# Reshaping a minibinder against a TetR family regulator

The starting design was a helical minibinder of 64 residues, and its target was a putative TetR family transcriptional regulator from Novosphingobium sp. KN65.2.

Target sequence: MTSRRFHHGNLRAALIDLATMDLVAGSAETLSLRDLSARLGVSRAAPYRHFPTKEDLLRAVAEAGLRRITEEYLAAESMEARPAERLRIACRAYLALAADNPGLFNLLFFTHAYADGQRKDGGSPGSAFSIFERLVAANLDARDEIEVRPKALAAWSLLHGFAVLRMQGRISTFASEEQVMETVVNIACMPL

Starting design: SWFEKKMRELIRDLKNPGKVSRETRRYFRFLYKFFRRKFGKPGNKNYRLFKRVDRAYRKFKRAE

All structures and binding effects described here were computed, and none was measured in a laboratory.

The binder's second helix supplied much of the interface. Its Y27 lay against target A14 and L40 and hydrogen-bonded to D17, while its L31, F34 and F35 gathered around target M21. From the first helix, W2 also reached target M21, and K5 and K6 formed salt bridges with target E71 and D17, respectively.

## Y to D at position 27, F to W at 28, F to E at 30

The first candidate replaced three aromatic residues: Y27, beside target A14, D17 and L40; F28, against target F6; and F30, against target L18 and R39. This variant was predicted to bind the target worse. It could not be placed reliably, so the starting design remained the current lead. An aspartate near target D17 may have been repelled, but the three effects could not be separated.

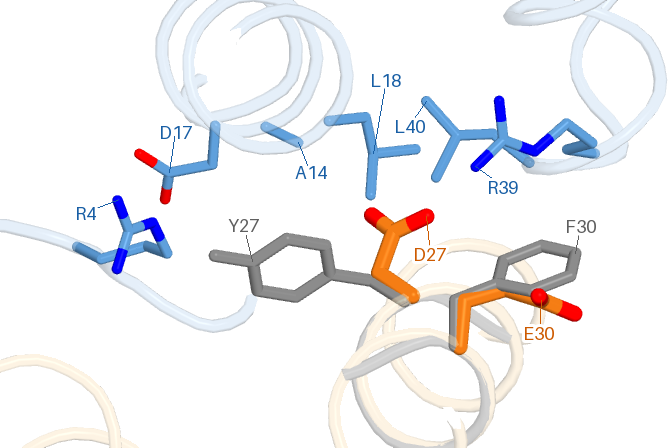
Y to D at position 27 and F to E at 30, overlaid on the earlier pose, with old side chains gray, new ones orange and target residues, including D17 and R39, blue. In every panel, a dashed line is a polar contact in that particular model; the text goes by what most predictions agree on, which may be fewer bonds.

## F to W at position 34

Binder F34 rested on target M21. With tryptophan there, predicted affinity was maintained. The larger ring reached target V24 as well, and binder D13 met target H7. The site apparently had room, but the added contacts brought no clear benefit, and the change was not kept.

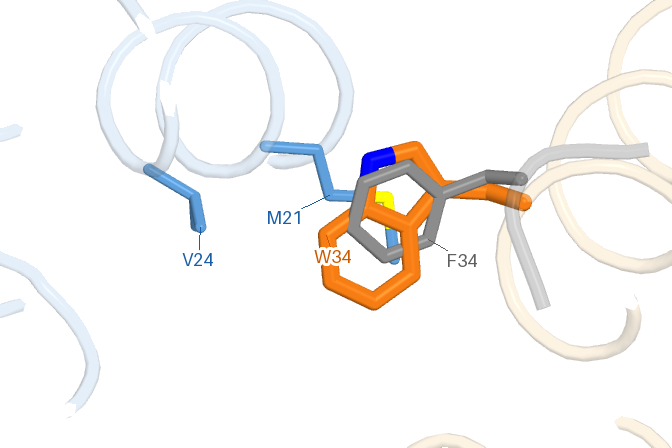
F to W at position 34, with target M21 and V24.

## K to E at position 6, P to M at 17

Binder K6 paired with target D17, while binder P17 sat in a loop without a lasting target contact. The changes greatly hurt predicted binding and were dropped. No dependable binding arrangement emerged. Turning a salt bridge into two facing negative charges was a likely cause, though losing the rigid proline may also have mattered.

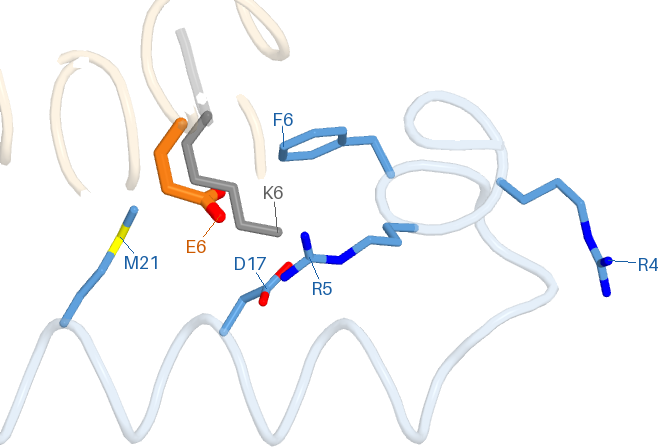
K to E at position 6, with target D17 and M21.

## Y to M at position 27

This candidate changed only Y27, the binder residue touching target A14, D17 and L40. The variant was expected to bind worse and was set aside. Its placement was uncertain, but methionine has neither a flat ring nor a hydroxyl, so it probably could not reproduce tyrosine's combination of packing and hydrogen bonding.

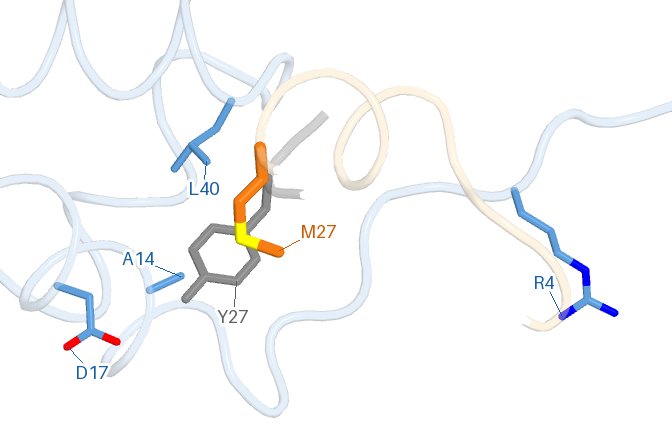
Y to M at position 27, with target A14, D17 and L40.

## K to Y at position 5, R to L at 22, F to Y at 28

Binder K5 paired with target E71, binder R22 had no consistent partner, and binder F28 touched target F6. Predicted affinity worsened sharply, and the current lead stood. With no trustworthy model of the complex, the cause stayed open: removing the lysine's charge and adding a hydroxyl near target F6 were both possibilities.

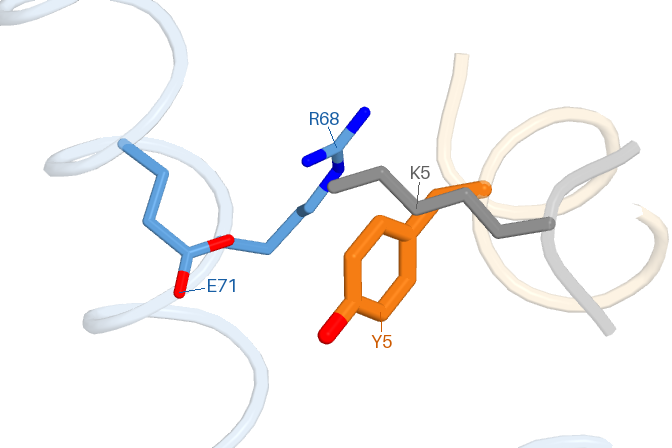
K to Y at position 5, with target R68 and E71.

## E to L at position 23, R to N at 26

Binder E23 lay against target V42. Binder R26 touched target L40 and G41 and hydrogen-bonded to the backbone of A38. The changes greatly helped predicted binding, and this candidate became the current lead.

The binder shifted, bringing its L23 against target N10, L11 and L40. Binder N26 touched target L40 and hydrogen-bonded to its backbone, while binder Y27 lost contact with that residue. Leucine plausibly suited the two target leucines better than a charged glutamate would, and the short asparagine may have allowed a closer fit. Neither change was tested alone.

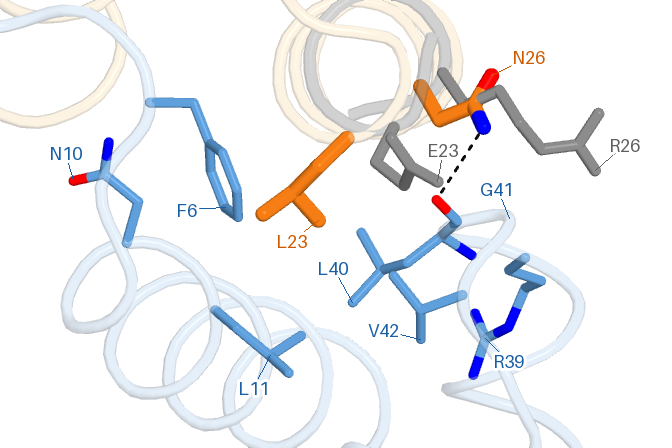
E to L at position 23 and R to N at 26, with target N10, L11, L40 and V42.

## P to A at position 17, R to V at 22, F to M at 34

In the current lead, P17 still had no regular partner, R22 grazed target L40 and G41, and F34 covered target M21 and V24. The variant was predicted to bind far worse and was discarded. Contacts at positions 17 and 22 were unchanged, but binder M34 reached only target M21. Losing the broad ring may have contributed, although that small contact difference hardly explained so large a drop.

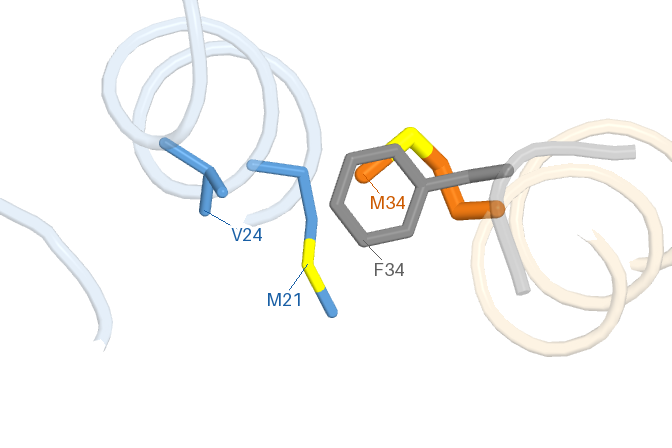
F to M at position 34, with target M21 and V24.

## F to R at position 3, L to Y at 23, F to W at 30

Binder F3 touched target V24 and D100, binder L23 met target N10, L11 and L40, and binder F30 spanned target L18, M21 and R39. Computed affinity fell steeply, so none of these changes was kept.

All three new residues hydrogen-bonded to the target's backbone: R3 at D100, Y23 at G9 through L11, and W30 at R39. However, these positions lost their contacts with target V24, L40, L18 and M21. The new polar bonds, which compete with water, probably failed to repay the lost nonpolar packing.

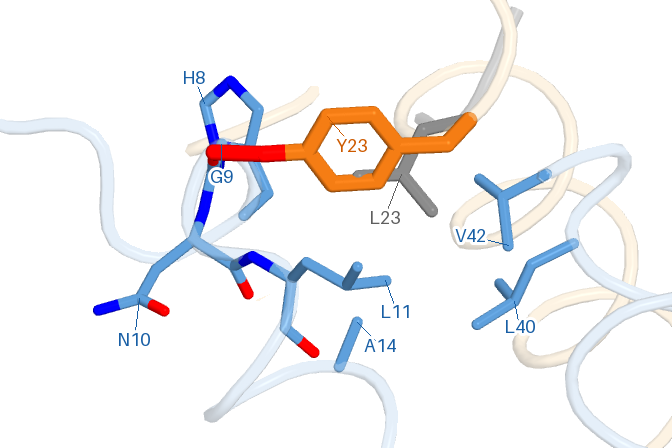
L to Y at position 23, with target G9, N10, L11 and V42.

## W to N at position 2

Binder W2 lay across target T20, M21 and R68. This single change severely hurt modelled binding and was rejected. Binder N2 hydrogen-bonded to target R68 but no longer reached T20 or M21, and binder F35 also lost target M21. Tryptophan's value therefore seemed to lie in covering that patch.

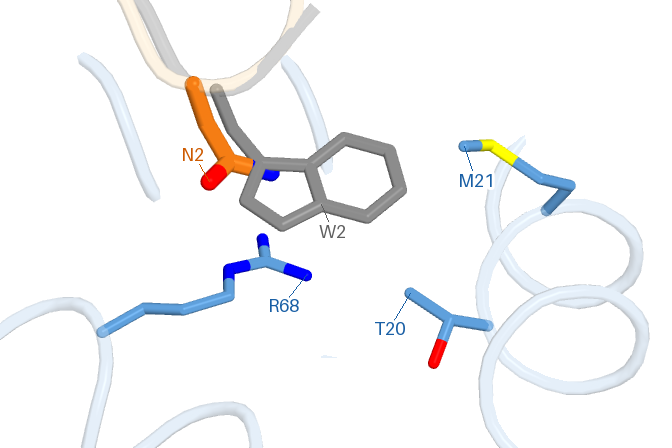
W to N at position 2, with target T20, M21 and R68.

## F to E at position 30

Binder F30 contacted target L18, M21 and R39. The glutamate variant was predicted to bind better and became the current lead. Binder E30 still touched target L18 and now formed a salt bridge with R39, whose backbone gained a hydrogen bond from binder R29. Charge pairing likely outweighed the lost contact with target M21. The same change had appeared in the first candidate, where its companions or the earlier pose may have hidden its value.

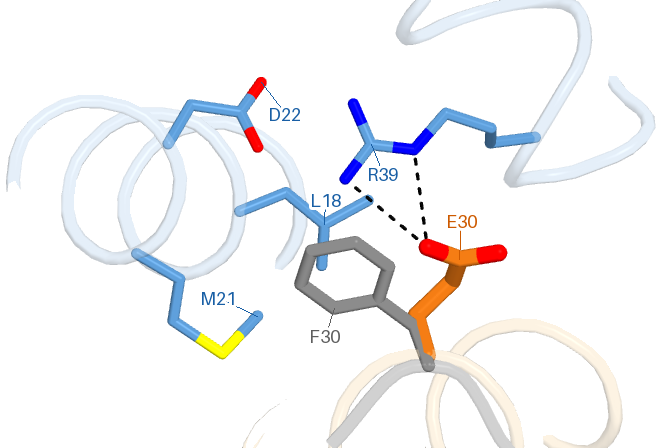
F to E at position 30, with target L18, M21 and R39.

## Y to N at position 27, K to M at 38

Binder Y27 now sat against target A14, D17 and L18, still hydrogen-bonded to D17, while binder K38 only brushed target V24 and D100. Predicted affinity dropped a long way, and both changes were abandoned. The complex could not be modelled with confidence. Asparagine can donate hydrogen bonds, but was probably too short to stand in for tyrosine.

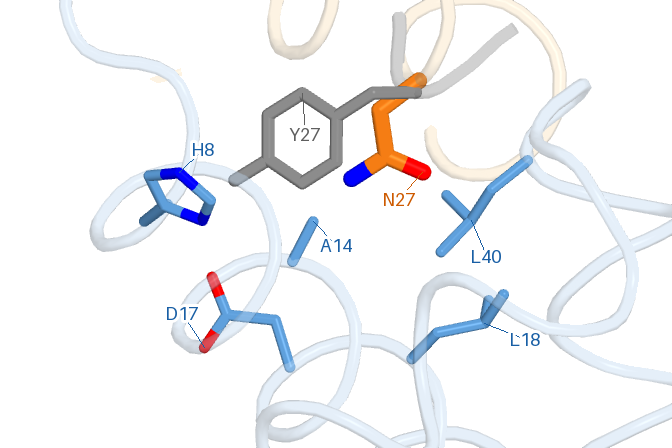
Y to N at position 27, with target A14, D17 and L18.

## F to Y at position 3, F to L at 35

Binder F3 touched target V24 and D100, and binder F35 no longer had a stable contact. The changes were neutral for predicted binding and were not carried forward. Binder Y3 exchanged the old packing for a hydrogen bond to target N101, perhaps an even trade, while binder L35 stayed disengaged.

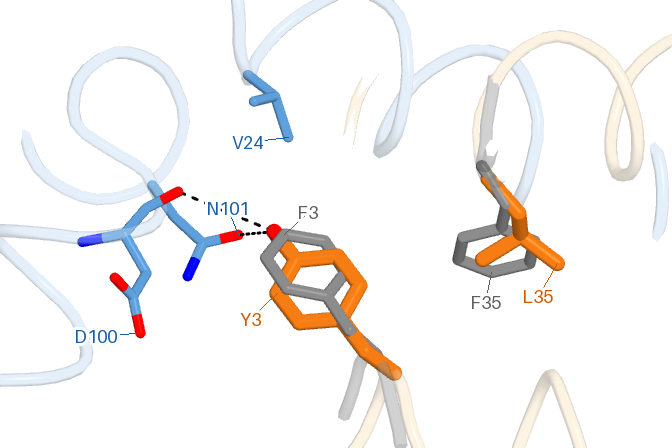
F to Y at position 3 and F to L at 35, with target V24, D100 and N101.

## K to M at position 5, R to K at 22, K to A at 61

By now binder K5 only skimmed target E71, binder R22 rested on target G41, and K61, in the binder's third helix, had no persistent contact. The variant was expected to bind better and became the current lead.

Binder M5 lightly touched target R68, and binder K22 stayed on target G41. Elsewhere, binder T24 regained target F6 and binder W2 lost target R68. These small rearrangements did not explain the gain or single out one change.

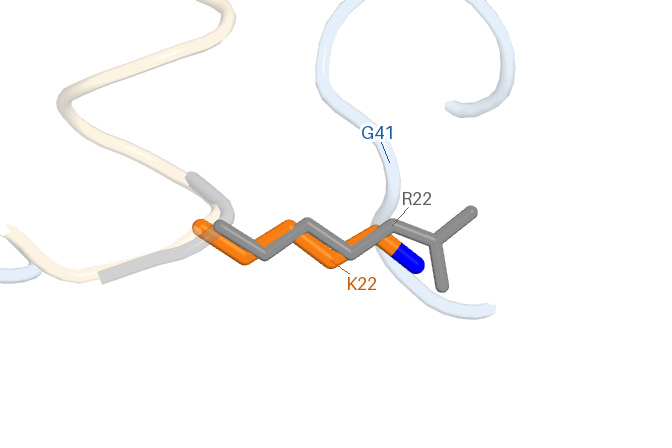
R to K at position 22, with target G41.

## Y to F at position 27, K to I at 38

Binder Y27 nestled among target F6, A14, D17 and L18, retaining its hydrogen bond, while binder K38 just reached target V24. Modelled affinity worsened greatly, and the current lead was retained. No reliable placement was found. Phenylalanine lacks only tyrosine's hydroxyl, which pointed to the bond with target D17, though the change at 38 may have shared responsibility.

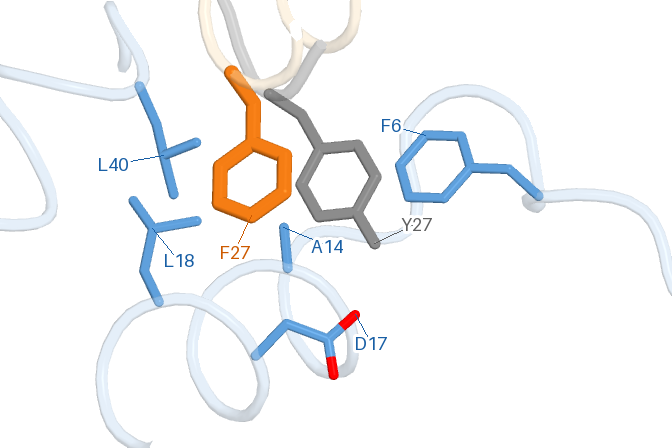
Y to F at position 27, overlaid on the earlier pose, with target F6, A14, D17 and L18.

## F to N at position 3, K to S at 22, F to M at 34

Binder F3 and F34 both touched target V24, along with D100 and M21, respectively, and binder K22 met target G41. The changes hurt predicted binding and were not kept. Binder N3 and S22 made only glancing contacts, and binder M34 held target M21 alone. Uncovering target V24 from both sides was a plausible cause.

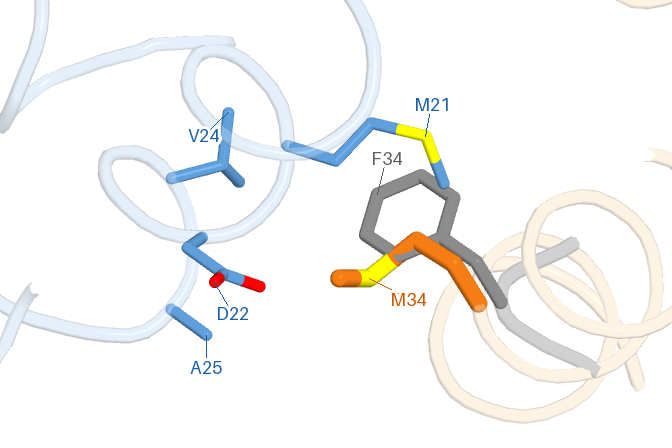
F to M at position 34, with target M21, D22, V24 and A25.

## The final design and what the target favors

The best design, predicted to bind far better than the start, had a confidently modelled interface. It carried K to M at position 5, R to K at 22, E to L at 23, R to N at 26, F to E at 30 and K to A at 61.

Final design: SWFEMKMRELIRDLKNPGKVSKLTRNYFRELYKFFRRKFGKPGNKNYRLFKRVDRAYRKFARAE

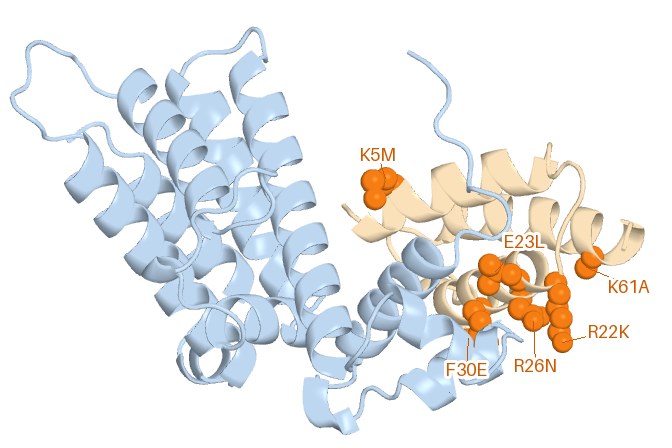
The final complex, with the target pale blue, the binder pale orange and side chains that differ from the start as orange spheres.

On the binder's second helix, the predictions favored tyrosine at 27, hydrogen-bonded to target D17; every candidate that replaced it fared worse. They also favored leucine at 23 together with asparagine at 26 around target L40, and glutamate at 30 opposite target R39. Over target M21 and V24 they preferred broad rings: tryptophan at binder position 2 and phenylalanine or tryptophan at 34. Combined changes suggested, less firmly, keeping an aromatic residue at 3 and a positive charge at 6.

The predictions disfavored candidates that put acidic residues near target D17 or gave up much nonpolar packing, even when new hydrogen bonds appeared in exchange.